Interviewer: A tyrosine sits on one helix of our target, a bacterial four helix bundle protein, with several binder side chains gathered around it.

The target's sequence is: MRVKTHKDLDIWKEGIEIVTTVYELTKTFPDFEKYGLTSQMQRAAVSIPSNIAEGAARNSKKEFIQFIYVALGSLSELETLLIISKKLNYLSDERYKLINNKIVDLRKKMLNFLKYLREKCELK

The starting 88-residue minibinder is: GKKMAEKLAKEIFEELVKFYEKAFGKELPEDNKIKFSKIEISYGPLDDDYGFAVKFKFEDDLAIMTLTFYFKKDGTLKKVEKEVKLKD

Here is the predicted structure of the unmutated complex.
Amino acid sequence: MRVKTHKDLDIWKEGIEIVTTVYELTKTFPDFEKYGLTSQMQRAAVSIPSNIAEGAARNSKKEFIQFIYVALGSLSELETLLIISKKLNYLSDERYKLINNKIVDLRKKMLNFLKYLREKCELK
Amino acid sequence: GKKMAEKLAKEIFEELVKFYEKAFGKELPEDNKIKFSKIEISYGPLDDDYGFAVKFKFEDDLAIMTLTFYFKKDGTLKKVEKEVKLKD
């Protein structure tokens, strides 16, 4: 029986923190970005914990690996959008550094988790 | 113009490479290290709405991920496309 274990995963908890941070940061973005950069950043951020939770609910570690890769892709998408936001002067250096540190930390943990899953799937 | 768009795309690409090197290249086992390659920067009309696109690829022994960033002619980001494929 699968317990709702994604809530116990550090990567899921940190993904949620990134979502709330992104929503907070984008409140100050220009209104004309509402359906552009703001929307894309928020969607990328939400995708991270969503894919972690979906992977955790599957019966297969191989499927979980796939969802972790999708979450990693969304993390990379978000980082690029943050770089763009900084270059457009929508984010101060201080706010950019704060969210960037969270992203780097989460990526490291997701890579370590992916290594764990890959080792459990080496049944060839 | 195009010079500004090219400079922005190059700067984004370089920062993303540094980010990936920091996060991936030093913390993964050598046999699982993600390979990073730039696929293409395209200029001029890609369709009615786009001025240029930047595409790059991340690959390891299990997966290929491609990110494509589409920019309007004025240099603003139009959209991002992400593709993830498992090799097995």

How should I read what follows?

Designer: Every structure and outcome is computed, by predicting the complex and assessing its interface, and none is measured. Changes are always in the binder. Abbreviated residues, like that tyrosine, Tyr69, are the target's unless assigned to the binder. The template is the best design so far.

Interviewer: Any binding penalty from glutamate 15 to glutamine with valine 84 to arginine? The glutamate grazes Ile83, and the valine rests against Tyr69 and Val70.

Designer: Yes, a predicted penalty. No reliable bound arrangement emerges. Arginine may suit the valine's nonpolar patch poorly, but neither change is tested alone.

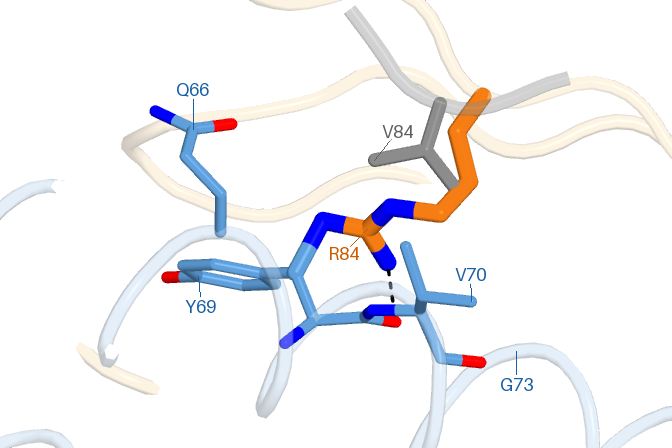
Valine 84 to arginine near Tyr69 and Val70, with the old side chain gray, the new one orange and target residues blue. The close-ups each come from a single predicted structure, whose polar contacts are dashed; the text goes by what most predictions agree on, which may be fewer bonds.

Interviewer: Should phenylalanine 24 to tyrosine go into affinity maturation? This loop residue lies against Arg107.

Designer: Yes, predicted binding improves greatly, and this becomes the template. The ring now meets Leu111, while the binder's first helix gains packing against Glu79, Thr80 and Ile83. The added hydroxyl may favor a different seating, though it shows no hydrogen bond to the target.

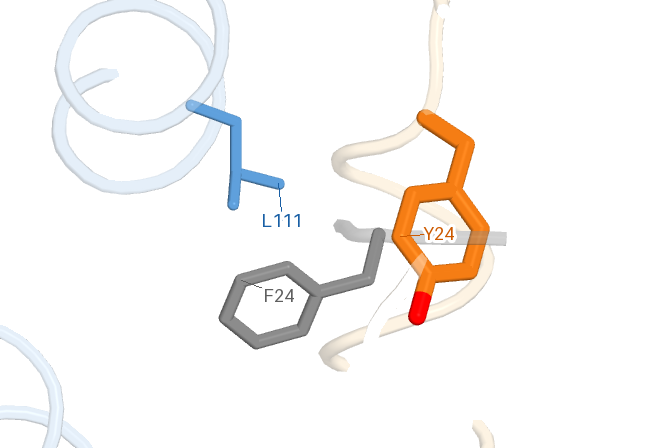
Phenylalanine 24 to tyrosine beside Leu111, with the old binder laid onto the new pose.

Interviewer: Loop leucine 62 touches Tyr69, Arg118 and Leu123. Can the leucine 62 to aspartate variant out-bind the template?

Designer: No, it is predicted to fall far short. Aspartate forms a salt bridge with Arg118 but leaves the other two, and binder Asp61 loses its own bridge. A third consecutive acid probably competes for the same arginine while sacrificing packing.

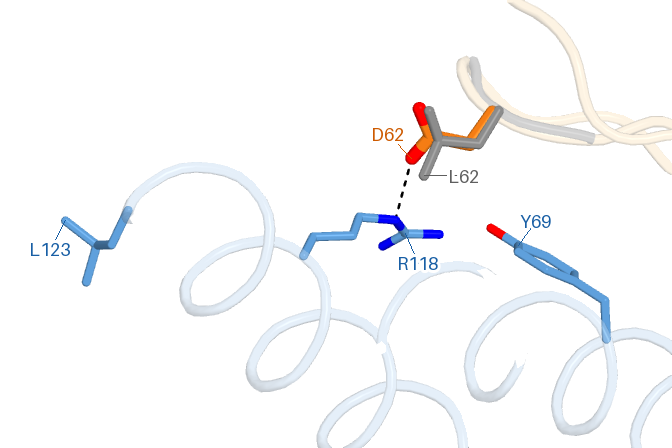
Leucine 62 to aspartate, with Tyr69, Arg118 and Leu123.

Interviewer: What would you expect from aspartate 60 to glutamate? From the second strand, the aspartate packs and hydrogen-bonds with Tyr69 and pairs with Arg118.

Designer: Much weaker predicted binding. Glutamate still touches Tyr69, but the hydrogen bond and salt bridge disappear. The charge is unchanged, so the extra methylene probably puts the carboxylate out of position.

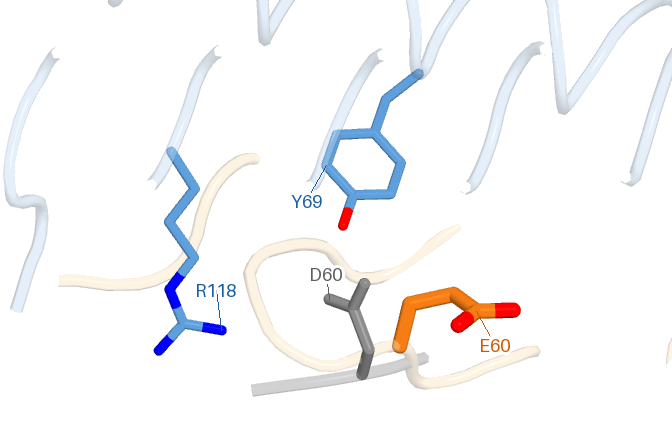
Aspartate 60 to glutamate, with Tyr69 and Arg118.

Interviewer: Does asparagine 32 to aspartate with lysine 33 to glutamate undermine the template? In this loop, the asparagine leans on Arg118 and the lysine has no lasting target contact.

Designer: Yes, severely, in the prediction. The aspartate only brushes Lys115 and Arg118, the glutamate finds no partner, and the first helix loses contacts with Lys87 and Thr80. The added negative charge may shift the binder, but the two effects cannot be separated.

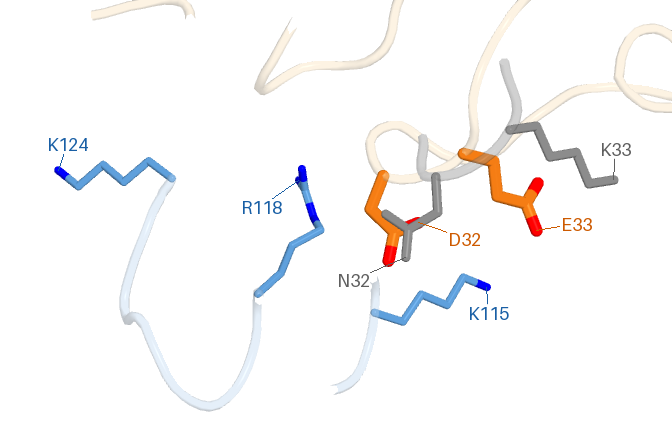
Asparagine 32 to aspartate and lysine 33 to glutamate, with Lys115, Arg118 and Lys124.

Interviewer: On the fourth strand, lysine 78 makes a backbone hydrogen bond with Gln40, while lysine 82 covers Gly73 and hydrogen-bonds to Ser74. After lysine 78 to asparagine and lysine 82 to tryptophan, how does the binder compare?

Designer: It is modelled to bind far worse. Both hydrogen bonds vanish, and the tryptophan settles against Ser76. Its bulk may fit poorly so near the target helix, though either change could be responsible.

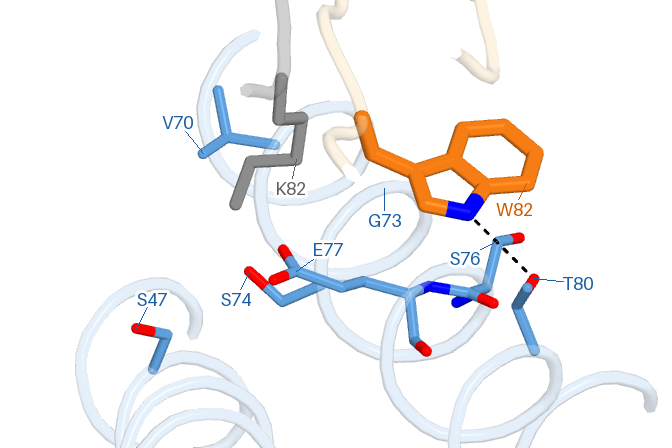
Lysine 82 to tryptophan, with Gly73, Ser74, Ser76 and their neighbors.

Interviewer: Any penalty from alanine 23 to serine? It sits in the first helix, against Arg107 and Lys108.

Designer: None; it's a predicted bonus, and the new template. Serine keeps that packing and hydrogen-bonds to Arg107 and the backbone of Val104. Its hydroxyl seems to reach polar partners while adding very little bulk.

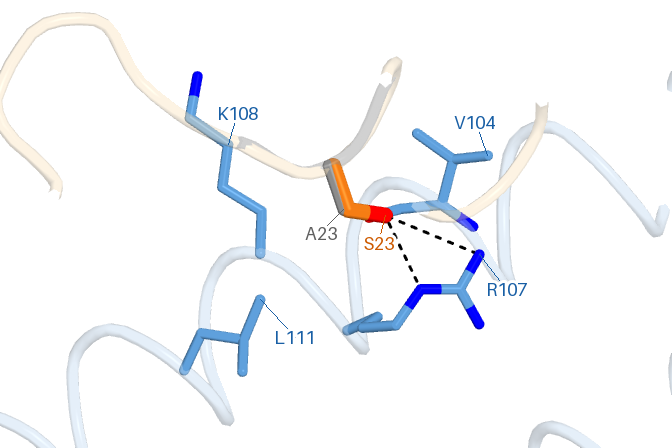
Alanine 23 to serine, with Val104, Arg107 and Lys108.

Interviewer: Should phenylalanine 19 to asparagine go forward? The phenylalanine touches Glu79, Ile83, Tyr96, Asn100 and Val104, with a backbone hydrogen bond to Arg107.

Designer: It's optional; predicted binding is about the same, so the template stays. Asparagine gives up Ile83 and Tyr96 but hydrogen-bonds to Glu79 and Asn100. In this partly polar patch, those bonds plausibly offset the lost ring.

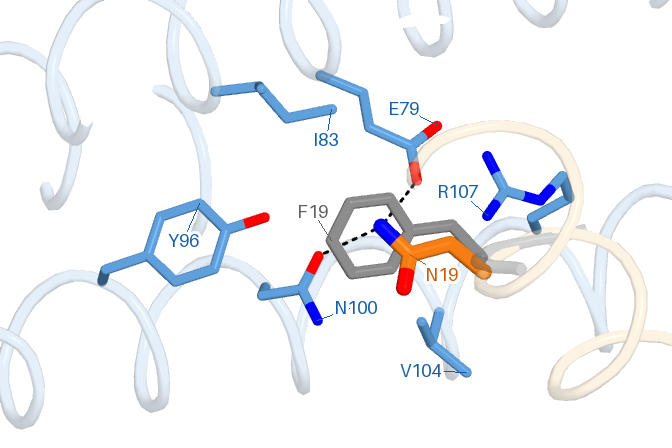
Phenylalanine 19 to asparagine, with Glu79, Ile83, Tyr96 and Asn100.

Interviewer: Lysine 22, in the same helix, rests on Val104. Can lysine 22 to isoleucine beat the template?

Designer: No, its computed binding falls far short. Isoleucine makes no steady contact with the target, although some packing appears elsewhere. The contacts don't explain so large a drop.

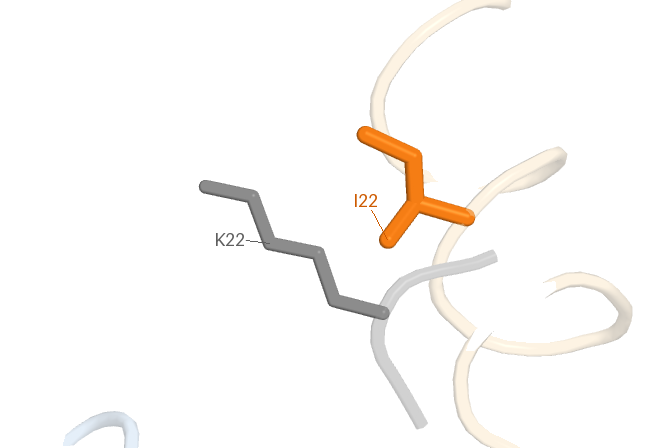
Lysine 22 to isoleucine, with the old binder laid onto the new pose and no target residue near enough to draw.

Interviewer: What would you expect from phenylalanine 19 to asparagine together with valine 54 to isoleucine? The ring occupies that patch by Glu79, while the valine, on the second strand, has no regular target partner.

Designer: Stronger predicted binding, and both changes enter the template. Asparagine again bonds to Glu79 and Asn100, isoleucine stays off the target, and binder Phe69 gains Glu77 and Leu81. Since asparagine alone ties, isoleucine appears to make the difference in this pairing, perhaps through packing within the binder.

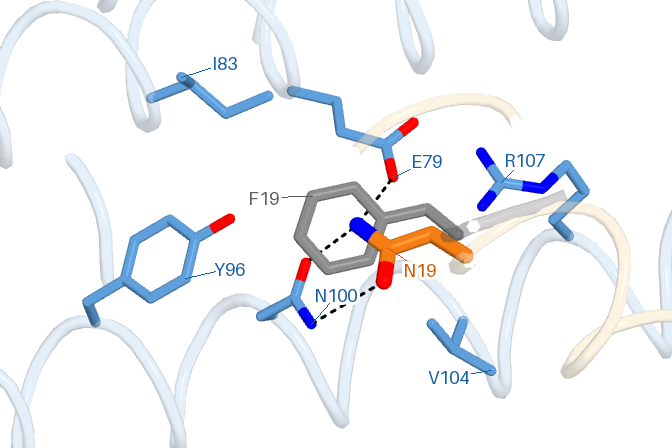
Phenylalanine 19 to asparagine in the paired variant, with Glu79, Asn100, Val104 and Arg107.

Interviewer: Does serine 23 to lysine with methionine 65 to valine undermine the template? The serine bonds to Val104 and Arg107, and the methionine reaches Tyr69 and Leu72 from the third strand.

Designer: Yes, modelled binding suffers greatly. Lysine trades the serine's hydrogen bonds for one to Asn101, and valine merely skims Tyr69 and Gly73. One may be too long and the other too short, but their shares are unknown.

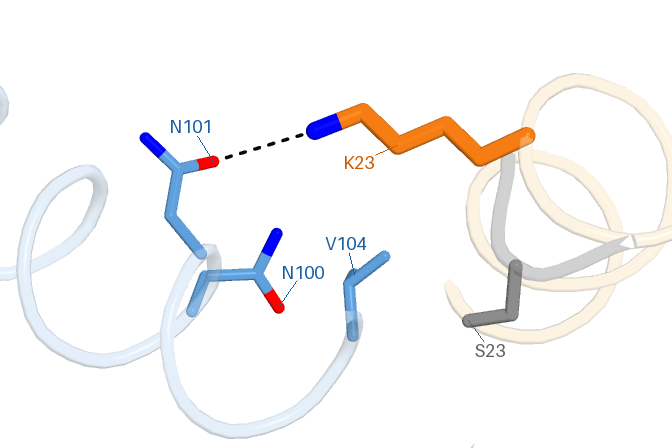
Serine 23 to lysine near Asn100, Asn101 and Val104, with the old binder laid onto the new pose.

Interviewer: Valine 80, on the fourth strand, contacts Glu77. Following valine 80 to histidine, how does the binder compare?

Designer: It is predicted to bind comparably, so valine stays. Histidine hydrogen-bonds to Glu77 and touches Gln40 and Leu81, but binder Phe58 and Leu77 lose contacts, possibly cancelling the gain.

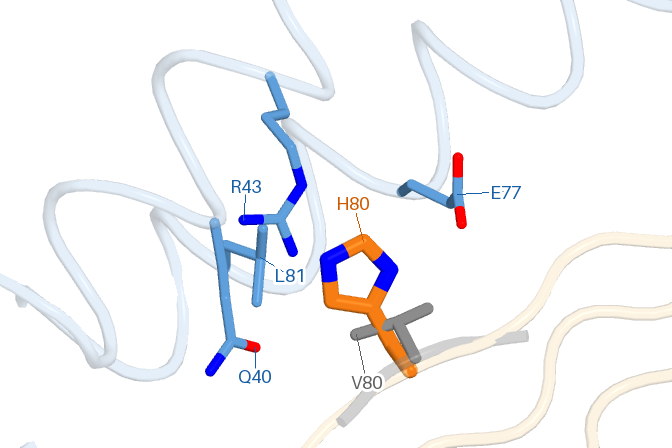
Valine 80 to histidine, with Gln40, Glu77 and Leu81.

Interviewer: Any penalty from leucine 62 to lysine? The leucine now lies against Tyr69 and Arg118.

Designer: None predicted, and no bonus either, so the template holds. Lysine keeps both contacts. Its long hydrocarbon stem can probably stand in for leucine, as the short aspartate cannot.

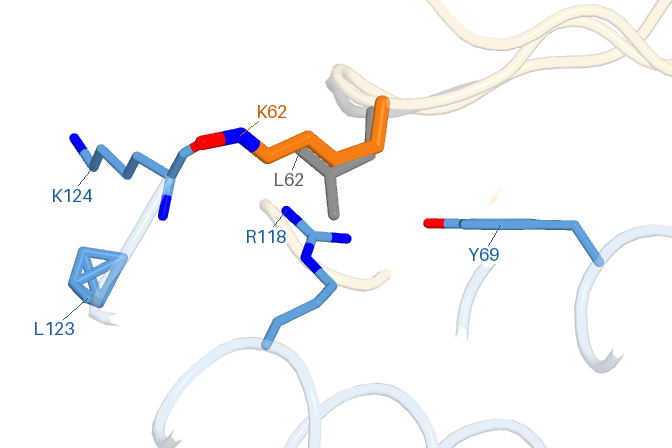
Leucine 62 to lysine, with Tyr69, Arg118 and Leu123.

Interviewer: Should leucine 28 to tryptophan go into affinity maturation? This loop leucine meets Leu111.

Designer: Optional; computed binding seems unaffected, and leucine stays. Tryptophan spreads over Leu111, Asn112 and Lys115, while binder Pro29 and Asn32 lose contacts. The larger ring may simply replace what its neighbors supplied.

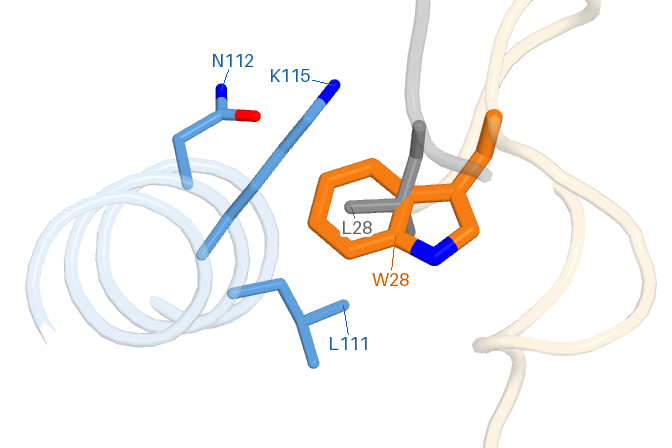
Leucine 28 to tryptophan, with Leu111, Asn112 and Lys115.

Interviewer: Loop isoleucine 34 only grazes Leu72 and Leu111. Can isoleucine 34 to methionine out-bind the template?

Designer: No, the prediction is a tie, and it isn't kept. Methionine finds no lasting contact, suggesting this position adds little directly.

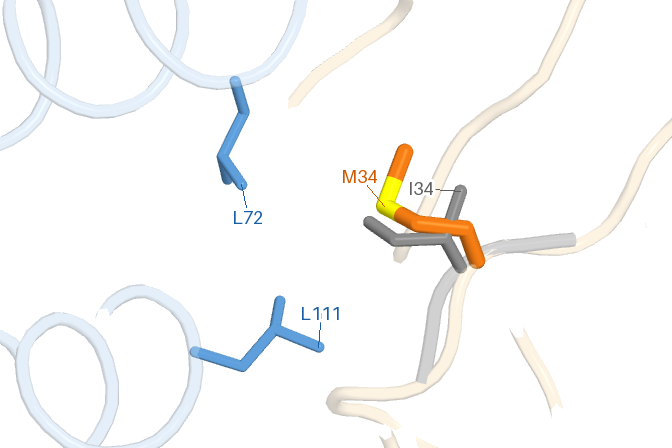
Isoleucine 34 to methionine, with Leu72 and Leu111.

Interviewer: What might aspartate 61 to leucine do to binding? That loop aspartate forms a salt bridge with Arg118.

Designer: Probably nothing, by the prediction, so aspartate remains. Leucine hardly reaches Arg118. The bridge seems dispensable, perhaps because binder Asp60 already pairs with that arginine.

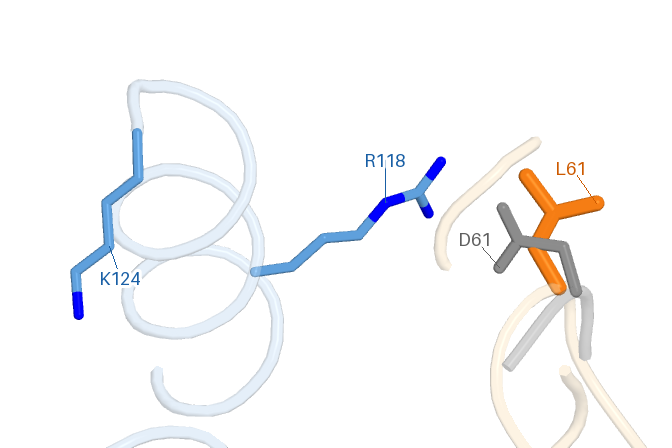
Aspartate 61 to leucine, with Arg118 and Lys124.

Interviewer: Does lysine 22 to asparagine undermine the template? Here the lysine only brushes Val104.

Designer: No, it keeps pace in predicted binding, without replacing the template. Asparagine brushes Val104 too, so lysine's charge appears unnecessary. The earlier isoleucine might suffer from being nonpolar and branched, though that variant has a different template.

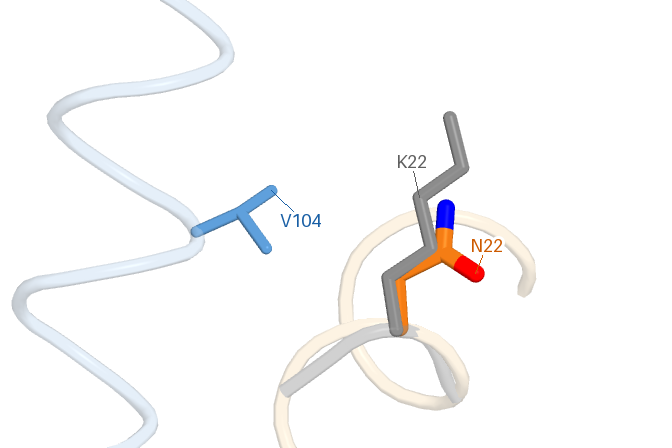
Lysine 22 to asparagine beside Val104.

Interviewer: Which design comes out best overall?

Designer: The one carrying phenylalanine 24 to tyrosine, alanine 23 to serine, phenylalanine 19 to asparagine and valine 54 to isoleucine. It is predicted to bind far better than the start, with a confidently modelled interface.

Its sequence is: GKKMAEKLAKEIFEELVKNYEKSYGKELPEDNKIKFSKIEISYGPLDDDYGFAIKFKFEDDLAIMTLTFYFKKDGTLKKVEKEVKLKD

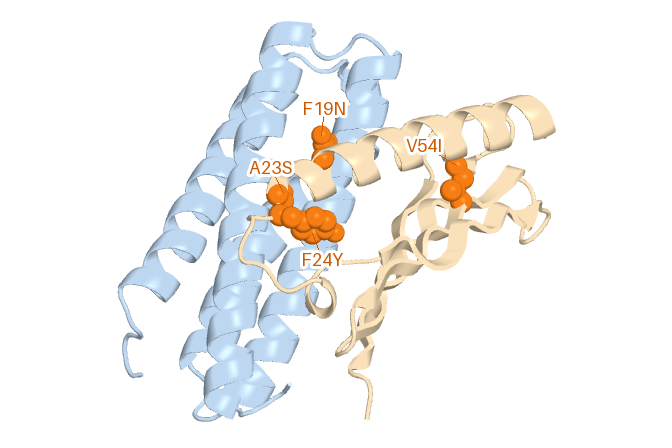
The whole final complex, with the target pale blue, the binder pale orange and side chains that differ from the start as orange spheres.

Interviewer: So what does this target want from a binder?

Designer: The predictions favor largely nonpolar strands along the target helix from Tyr69 to Ile84, using binder Met65, Leu67, Phe69, Phe71 and Val84, although none of those is varied alone. Beside them, they favor tyrosine at binder position 24 against Leu111, a small hydroxyl at 23 for Val104 and Arg107, and the short reach of aspartate at 60 for Tyr69 and Arg118. Position 62 seems to need enough hydrocarbon to reach Tyr69. Position 19 accepts phenylalanine or asparagine, the latter doing better with isoleucine at 54. Positions 28, 34, 61 and 80 tolerate the replacements tried, without gain.

The predictions disfavor glutamate at 60, aspartate at 62 and isoleucine at 22. Paired changes also cast doubt on acids at 32 and 33, bulky residues at 23, 82 and 84, and a shorter one at 65. Around Arg118, they favor one well-placed acid over added negative charge.